Biochemist: This site poses a mixed chemical problem. Aromatic and aliphatic side chains need covering, but charged groups and exposed strand backbone sit among them, and those lose their water when a binder lands. The target is an AraC family transcriptional regulator from Gammaproteobacteria, and the sequence shown may be only one domain of it.
Target sequence: MKTLLLLLVAISLLSSPEDASAKKQNKSAAVTRALGEVKQLSNDIQQLKGEVINLNRDLITIEEALLYPSSTRYSFFVSVSRGEFFTLESIKLKLDGKTITAHLYDEDARIALSRGGIHKLFVTNLSEGAHTVTAFFTGLGPNSTPFKRAHEVSFTKQKGQGFLEIGINDNGAIQEAIFELKHW
Starting binder, a 66-residue minibinder: DNGFFKFSKKEILIFLKLIKKEDPDKKELIKEVILNNNKEIIDRKAHKVFIEFYKEHKDEFDKKLE

Backbone model:
Amino acid sequence: MKTLLLLLVAISLLSSPEDASAKKQNKSAAVTRALGEVKQLSNDIQQLKGEVINLNRDLITIEEALLYPSSTRYSFFVSVSRGEFFTLESIKLKLDGKTITAHLYDEDARIALSRGGIHKLFVTNLSEGAHTVTAFFTGLGPNSTPFKRAHEVSFTKQKGQGFLEIGINDNGAIQEAIFELKHW
Amino acid sequence: DNGFFKFSKKEILIFLKLIKKEDPDKKELIKEVILNNNKEIIDRKAHKVFIEFYKEHKDEFDKKLE
Repeated sequence: MKTLLLLLVAISLLSSPEDASAKKQNKSAAVTRALGEVKQLSNDIQQLKGEVINLNRDLITIEEALLYPSSTRYSFFVSVSRGEFFTLESIKLKLDGKTITAHLYDEDARIALSRGGIHKLFVTNLSEGAHTVTAFFTGLGPNSTPFKRAHEVSFTKQKGQGFLEIGINDNGAIQEAIFELKHW
Repeated sequence: DNGFFKFSKKEILIFLKLIKKEDPDKKELIKEVILNNNKEIIDRKAHKVFIEFYKEHKDEFDKKLE
């Protein structure tokens, strides 16, 4: 970069024209503007190239996992509010009467959820139309008392990918887990 | 086991093109979702911002994906 600028300046000085002050001033401003535009474009290209190279290296592993076209894709997420009255141990999902996944939460996962994380639980292909999802939760309530809850929701899958957040909130007044299902 | 949701390489590249139009603060949160594509538990705030970004650009995203 400096070498190119020095070369341009050196060429101008070697020319030594008699109207150099006005011509030199206009040429210097235009050259500075052009160099600025080229530098910005060059930085943008290098950044895009780096992003493509990094993503290309990951392509092989991601393509092997890609079984879910966006037109039918439906994704399940779990969030937990800062509940003081329950400890989440497991979740099981049934979709249209069939068990599709079960997950056990360890202490590290529970801590991550309590600190504002969201768990990417499961992905599936789901046809347009009416569907029913049932979530089964197990855990420990107050005084380490075991609890089990089930919550069922019916919804209509639209064309295109869908997202369901299963929020587990704690109601301290009644010491119960409250489920919030949010379709995105 | 189907595992958890992940974006394809093609989808990530489309998001990187669309993200250029966003405010710097939103851009950073959306990048957090994209860069943590292989992470099972992600930041809920970043996830919310990403979903809003996706919904805003859904038609353009779907056209580019096809």

Structural biologist: Everything we discuss is computed, not measured: models generated the interfaces, and scoring those models gave the predicted effects on binding. In the starting model, the binder's N-terminal loop, its short strand and its third helix all meet the target. Each variant is compared with the current lead, which at first is this starting design.

Biochemist: Begin with K39P and K55P. Lys39 is in the loop before the binder's strand, and Lys55 is in helix 3.

Structural biologist: Together they are predicted to diminish binding strongly, so the lead stays as it is. Lys39 had a backbone hydrogen bond to the target's Lys120, and Lys55 packed against the target's Trp184. With both prolines, the model finds no dependable placement for the binder. Proline tends to disrupt helices, so position 55 is a plausible weak point, though the pair doesn't separate the two swaps.

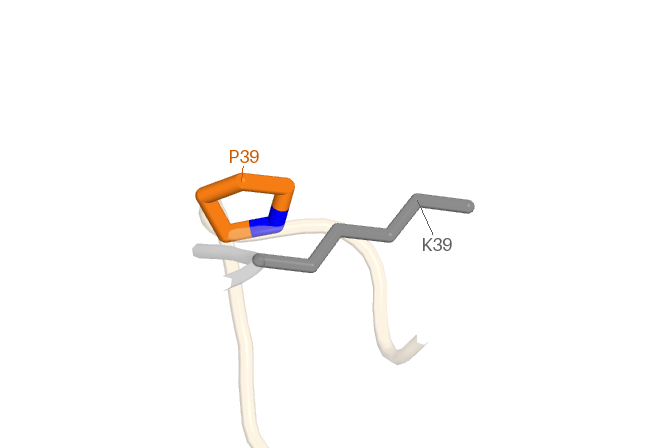
K39P close-up, laid onto the earlier design's pose, with the old side chain gray and the new one orange; no target residue, which would be blue, is close enough to be drawn. Throughout, dashed lines are the polar contacts of just the one model drawn; only those that persist from model to model count as bonds in the text.

Biochemist: Next come L16K in helix 1 and I51M in helix 3. What does this pair do?

Structural biologist: It is predicted to boost binding, and both swaps are carried forward. Position 16 has no steady target contact before or after. Ile51 packed against the target's Phe163 and Trp184, and Met51 does the same. The contact lists therefore don't explain the gain. Methionine's longer, more flexible side chain may fit those rings better, but that is an inference.

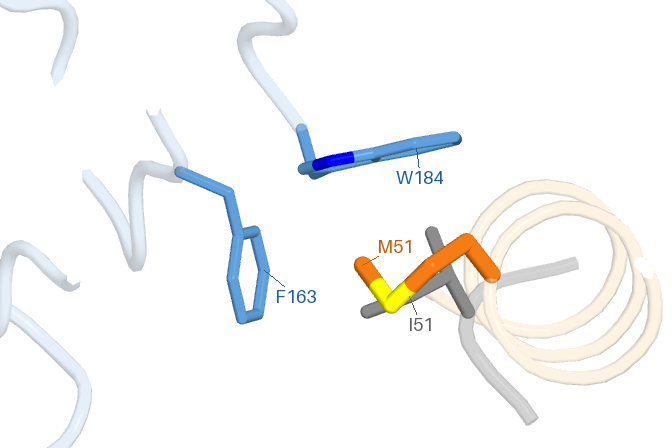
I51M close-up, with the target's Phe163 and Trp184.

Biochemist: Now I42V in the strand, with H47D early in helix 3.

Structural biologist: Binding is predicted to fall sharply, and neither swap is kept. Ile42 shares backbone hydrogen bonding with the target's Ile118 and packs on Ile118 and Lys120, while His47 packs on the target's Phe77 and Ile118. The variant has no reliable pose. A likely contributor is Asp47, which would bring a negative charge to a nonpolar patch.

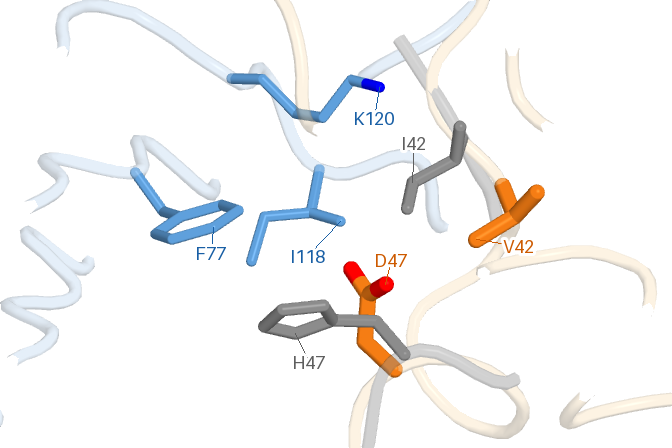
I42V and H47D close-up, laid onto the earlier design's pose, with the target's Phe77, Ile118 and Lys120.

Biochemist: Then I41M, at the start of the strand, and R44D, at the start of helix 3.

Structural biologist: This variant, too, is predicted to diminish binding strongly, and the lead is unchanged. Ile41 packed among the target's Ala109, Ala112, Gly117 and His119. Arg44 packed on Ser79 and Ile118, bonded through its backbone to Gly116, and formed a salt bridge with the target's Glu165. No trustworthy pose remains. Asp44 would set a negative charge near Glu165, so repulsion may be part of the cause, but I41M can't be cleared.

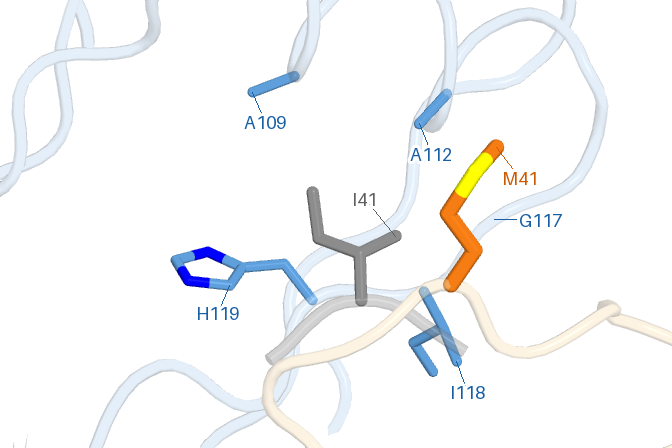
I41M close-up, laid onto the earlier design's pose, with the target's Ala109, Ala112, Gly117, Ile118 and His119.

Biochemist: At the N-terminus, N2L is paired with N36D, which lies in the loop before the strand.

Structural biologist: The pair is predicted to diminish binding and is set aside. Asn2 had hydrogen bonded to the target's Tyr68 and to the backbone of Val123, and packed on Tyr68 and Phe122. Leu2 holds no steady contact, probably because its side chain cannot hydrogen bond. Asp36 does gain a backbone hydrogen bond to the target's Lys120, but binder residues Phe5 and Asn37 lose theirs.

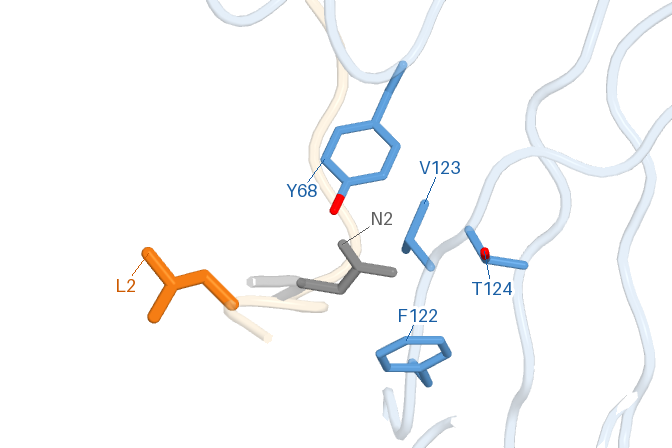
N2L close-up, with the target's Tyr68, Phe122, Val123 and Thr124.

Biochemist: E52T is a single swap in helix 3. How does it fare?

Structural biologist: Binding is predicted to diminish, so Glu52 stays. Both residues only graze the target's Trp184. The one recorded loss is elsewhere, where the binder's Phe5 gives up its backbone hydrogen bond to Lys120. That is a thin basis for an explanation, and the contacts don't really supply one.

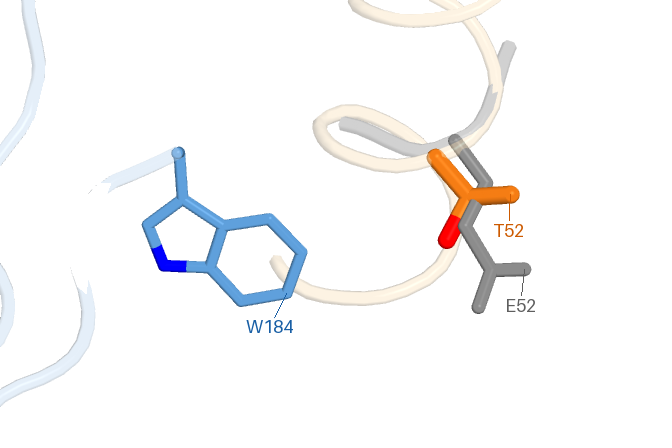
E52T close-up, with the target's Trp184.

Biochemist: Back to position 47, this time with H47F alone.

Structural biologist: This one is predicted to boost binding, and Phe47 joins the lead. His47 packed on the target's Phe77 and Ile118; Phe47 keeps both and adds Trp184. A larger, nonpolar ring plausibly suits this greasy patch. The N-terminal loop also rearranges: the binder's Lys6 gains a salt bridge with the target's Glu64, while Asn2 loses its hydrogen bonds to Tyr68 and the Val123 backbone.

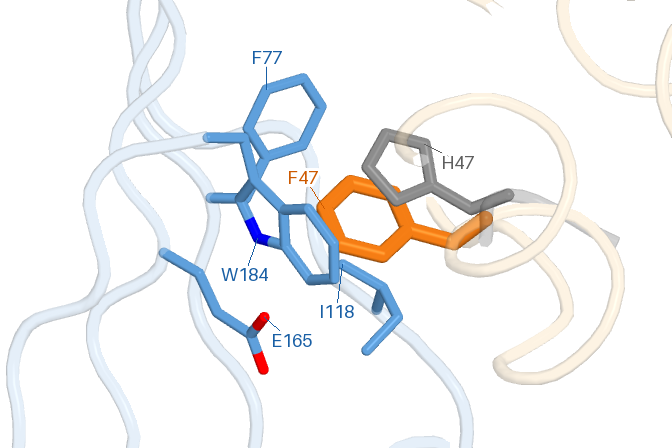
H47F close-up, with the target's Phe77, Ile118, Glu165 and Trp184.

Biochemist: Now K6Y in the N-terminal loop, along with M51I, which restores the original residue in helix 3.

Structural biologist: Together they are predicted to diminish binding, so Lys6 and Met51 remain. Tyr6 gives up the salt bridge with the target's Glu64, but gains hydrogen bonds to Arg73 and the Lys120 backbone and packs on Lys120 and Val123. Ile51 keeps Phe163 and Trp184 but loses the target's Phe77. Losing the charge pair at Glu64 may matter, although the two swaps can't be told apart.

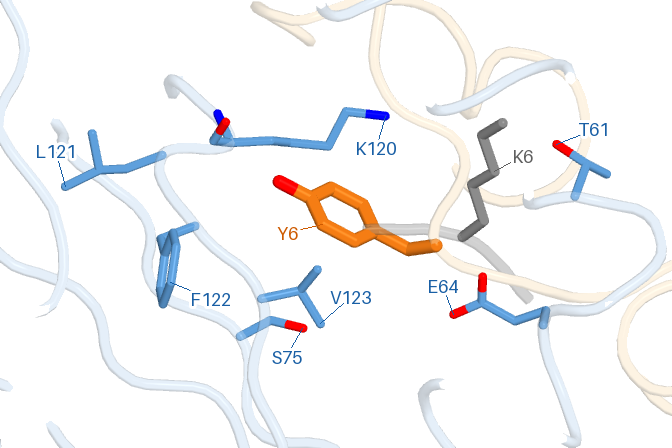
K6Y close-up, with the target's Thr61, Glu64, Ser75, Lys120, Leu121, Phe122 and Val123.

Biochemist: What about F5Q in the N-terminal loop, with K48M in helix 3?

Structural biologist: A large drop in binding is predicted, and the lead holds. Phe5 packed on the target's Ser75, Phe77, Lys120 and Phe163, whereas Gln5 only brushes Leu121, Phe122 and Val123. Met48 packs more fully on Trp184 than Lys48 did. Yet the whole binder shifts, and Arg44 loses its hydrogen bonds to the backbone of Val80 and Gly116. That shift probably contributes, but the model doesn't show which swap causes it.

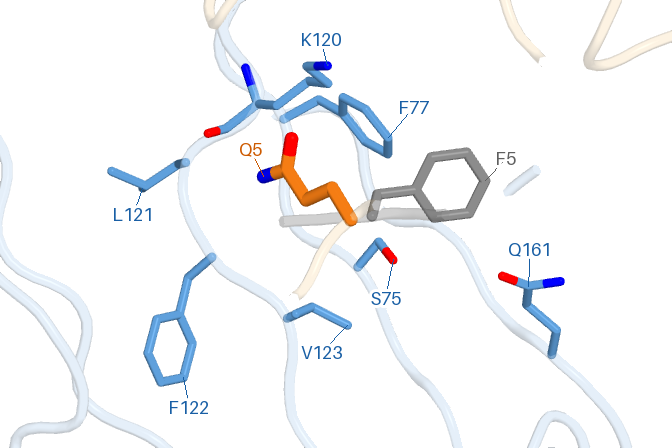
F5Q close-up, with the target's Ser75, Phe77, Lys120, Leu121, Phe122, Val123 and Gln161.

Biochemist: F47Y adds a hydroxyl to the ring at position 47. It comes with K58M, near the end of helix 3.

Structural biologist: The prediction is a strong loss of binding, and both swaps are dropped. Phe47 packed on the target's Phe77, Ile118 and Trp184, and the Lys58 side chain hydrogen bonded to the backbone of the target's Lys159. The variant yields no convincing pose. Methionine cannot replace lysine's hydrogen bond, which may be one factor; the added hydroxyl may be another, and nothing here separates them.

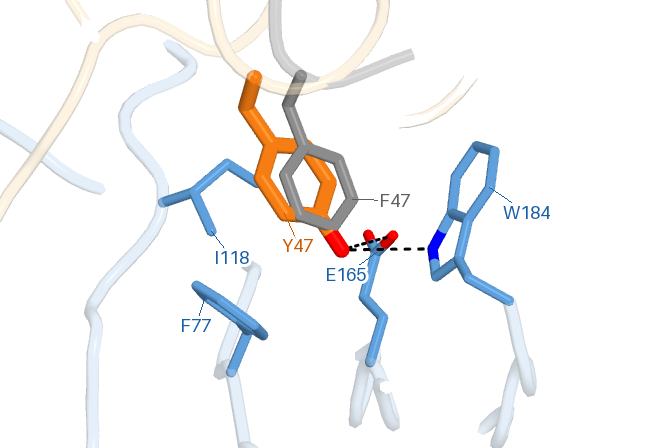
F47Y close-up, with the target's Phe77, Ile118, Glu165 and Trp184.

Biochemist: Take G3N in the N-terminal loop with I41Y in the strand.

Structural biologist: Binding is predicted to improve, and both enter the lead. Gly3 hardly met the target, while Asn3 hydrogen bonds to Tyr68 and the Val123 backbone and packs on Tyr68 and Phe122. Tyr41 keeps Ile41's packing on Ala112, Gly117 and His119 and adds the target's Leu113. The bulkier ring may simply cover more surface, but the pair doesn't reveal how the gain is shared.

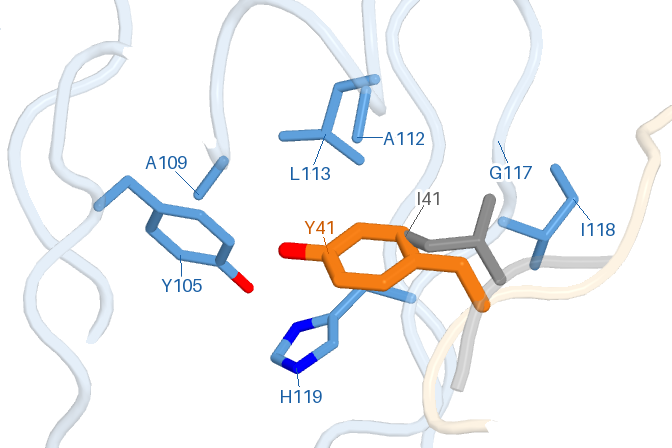
I41Y close-up, with the target's Tyr105, Ala109, Ala112, Leu113, Gly117, Ile118 and His119.

Biochemist: K31L replaces a charge with a greasy side chain in helix 2.

Structural biologist: Predicted binding is essentially unchanged, so Lys31 stays. Neither residue has a steady target contact, which fits the flat result.

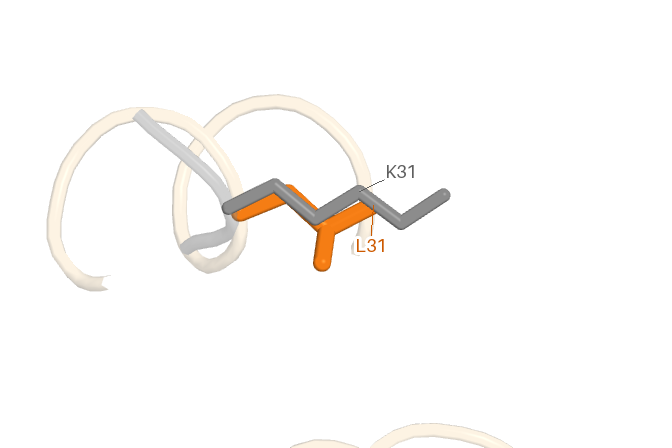
K31L close-up; no target residue is close enough to be drawn.

Biochemist: Now two strand positions change at once, Y41R and D43F.

Structural biologist: They are predicted to diminish binding severely, and the lead is kept. Tyr41 packed on the target's Ala112, Leu113, Gly117 and His119; Asp43 only skimmed Gly116 and Ile118. The model no longer places the binder with confidence. Arg41 would put a charge against a largely nonpolar patch, a plausible problem, though Phe43 may share the blame.

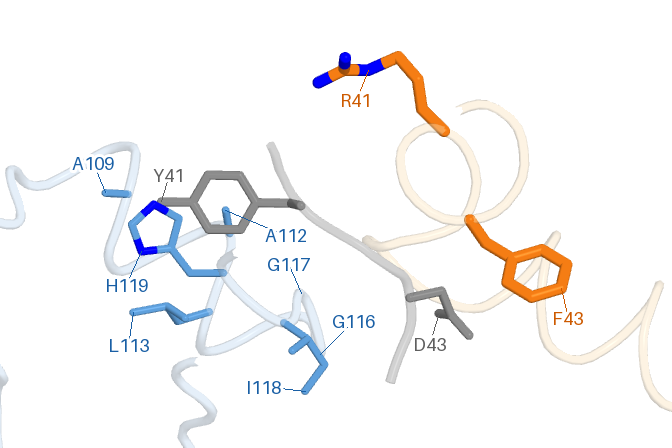
Y41R and D43F close-up, laid onto the earlier design's pose, with the target's Ala109, Ala112, Leu113, Gly116, Gly117, Ile118 and His119.

Biochemist: F4Y and K6R are both conservative swaps in the N-terminal loop.

Structural biologist: No real change in binding is predicted, and neither is adopted. Tyr4 packs on the target's Lys120 as Phe4 did. Arg6 forms a salt bridge with Glu64 and packs on Thr61, where Lys6 packed on Glu64. Each swap preserves the main character of its side chain, one aromatic and one positive, which probably accounts for the similar result.

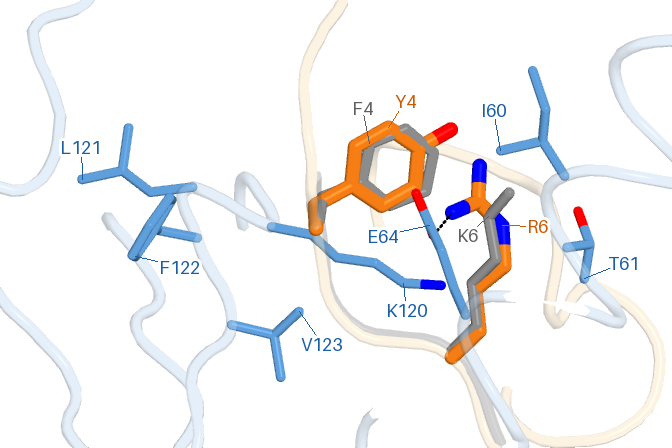
F4Y and K6R close-up, with the target's Ile60, Thr61, Glu64, Lys120, Leu121, Phe122 and Val123.

Biochemist: N3K tests position 3 on its own.

Structural biologist: The effect is predicted to be about neutral, and Asn3 stays. Lys3 loses the hydrogen bonds to Tyr68 and Val123 and merely grazes that area. Meanwhile, the binder's Asn36 gains hydrogen bonds to the target's Lys120, and Ile42 reaches Phe77. These gains may offset the loss, so Asn3's contacts look replaceable.

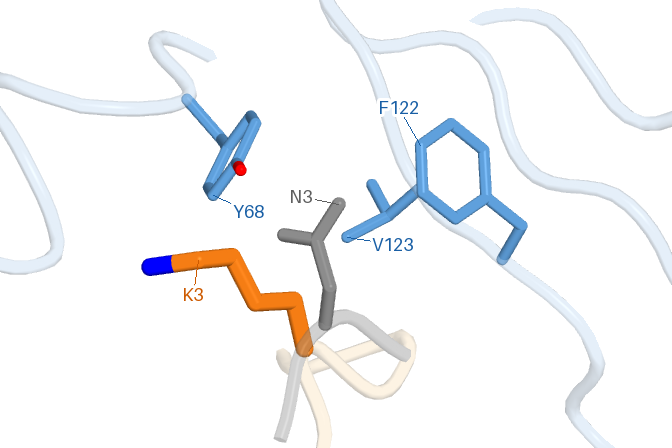
N3K close-up, with the target's Tyr68, Phe122 and Val123.

Biochemist: E11D shortens an acid in helix 1, and Y54T removes a ring from helix 3.

Structural biologist: Together they are predicted to diminish binding strongly, so both original residues remain. Glu11 made a salt bridge with the target's Arg73 and hydrogen bonds to Ser70 and Gln161; Asp11 has no steady contact. Tyr54 packed on Gln161 and Phe163, which Thr54 largely abandons. The pose also moves. Aspartate's shorter side chain may not reach Arg73, but the loss of the ring at 54 is an equally open explanation.

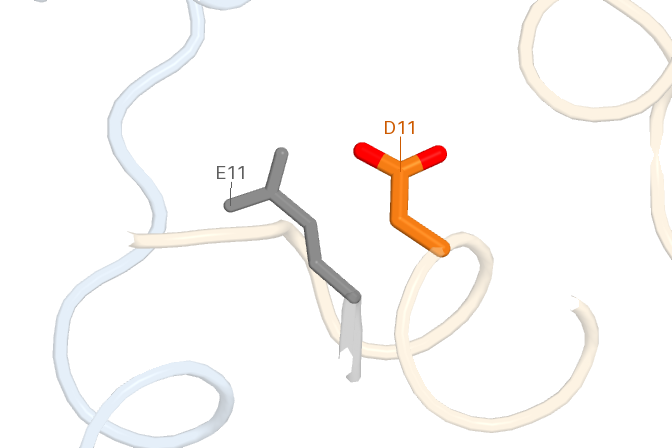
E11D close-up, with the old binder laid onto the new pose; no target residue is close enough to be drawn.

Biochemist: F5Q returns, now paired with K6H.

Structural biologist: This time binding is predicted to stay about level, and the lead is unchanged. Phe5 packed on the target's Arg73, Ser75, Phe77 and Phe163, with a backbone hydrogen bond to Lys120. Gln5 keeps Ser75 and Phe77 and adds a hydrogen bond to Ser75, which may compensate for the lost contacts. His6 still packs on Glu64. So F5Q isn't always harmful: here the pose holds, whereas alongside K48M it shifted.

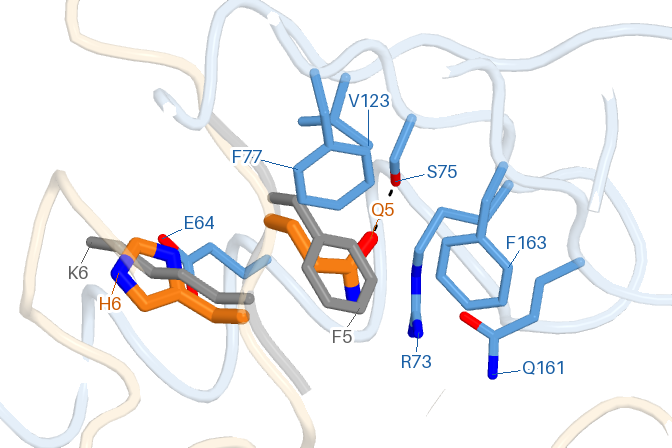
F5Q and K6H close-up, with the target's Glu64, Arg73, Ser75, Phe77, Val123, Gln161 and Phe163.

Biochemist: F4P and N37P put prolines into two loops.

Structural biologist: They are predicted to boost binding, and both are carried forward. Phe4 packed only on the target's Lys120, while Pro4 packs on Ser75, Phe77, Lys120 and Phe122. Pro37 retains the backbone hydrogen bond to Lys120. Asn2 regains its hydrogen bond to Tyr68, although Asn3 loses its own. Proline's rigidity may suit these loops, but the credit can't be divided between them.

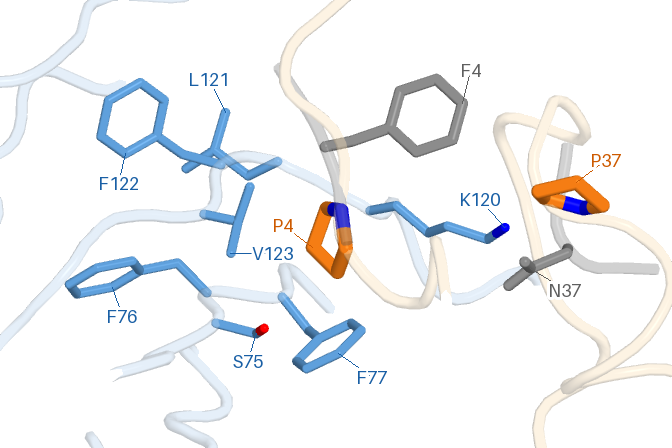
F4P and N37P close-up, with the target's Ser75, Phe76, Phe77, Lys120, Leu121, Phe122 and Val123.

Biochemist: So which design is the overall best, and what does it contain?

Structural biologist: It is this latest lead, with G3N, F4P, L16K, N37P, I41Y, H47F and I51M. It is predicted to bind far better than the starting design, and its modelled interface is confident.
Best design: DNNPFKFSKKEILIFKKLIKKEDPDKKELIKEVILNPNKEYIDRKAFKVFMEFYKEHKDEFDKKLE

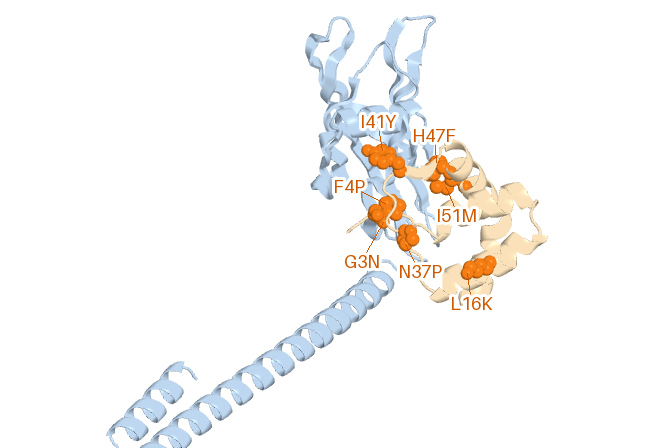
The whole final complex, with the target pale blue, the binder pale orange, and the side chains that differ from the start shown as orange spheres.

Biochemist: What does this target want from a binder?

Structural biologist: The predictions favor a greasy face on helix 3. Phe47 is the clearest case, since it was tested alone: a nonpolar ring against the target's Phe77, Ile118 and Trp184. Met51 is favored over isoleucine nearby, and Tyr54 is worth keeping, though both rest on paired swaps. In the strand, Tyr41 suits the patch around the target's Ala112 and Leu113, and Ile42 is best left alone.

Biochemist: And the polar positions?

Structural biologist: Keep Glu11 facing the target's Arg73, Arg44 near Gly116 and Val80, and Lys58 at the Lys159 backbone. Each was lost only in a pair that did badly, so the support is suggestive. Asn2, which can hydrogen bond near Tyr68, falls in the same category. Glu52 was tested alone and is favored over threonine, for reasons the contacts don't show. Position 6 tolerates lysine or arginine, and apparently histidine, beside Glu64. Position 3 accepts asparagine or lysine.

Biochemist: What should a designer avoid?

Structural biologist: The predictions argue against placing charge in the greasy patches at 41 and 47, and against reversing the charge at 44. They also disfavor the proline pair at 39 and 55, while prolines at loop positions 4 and 37 do well together. Position 5 depends on its context, so a swap there is best judged by whether the whole pose holds.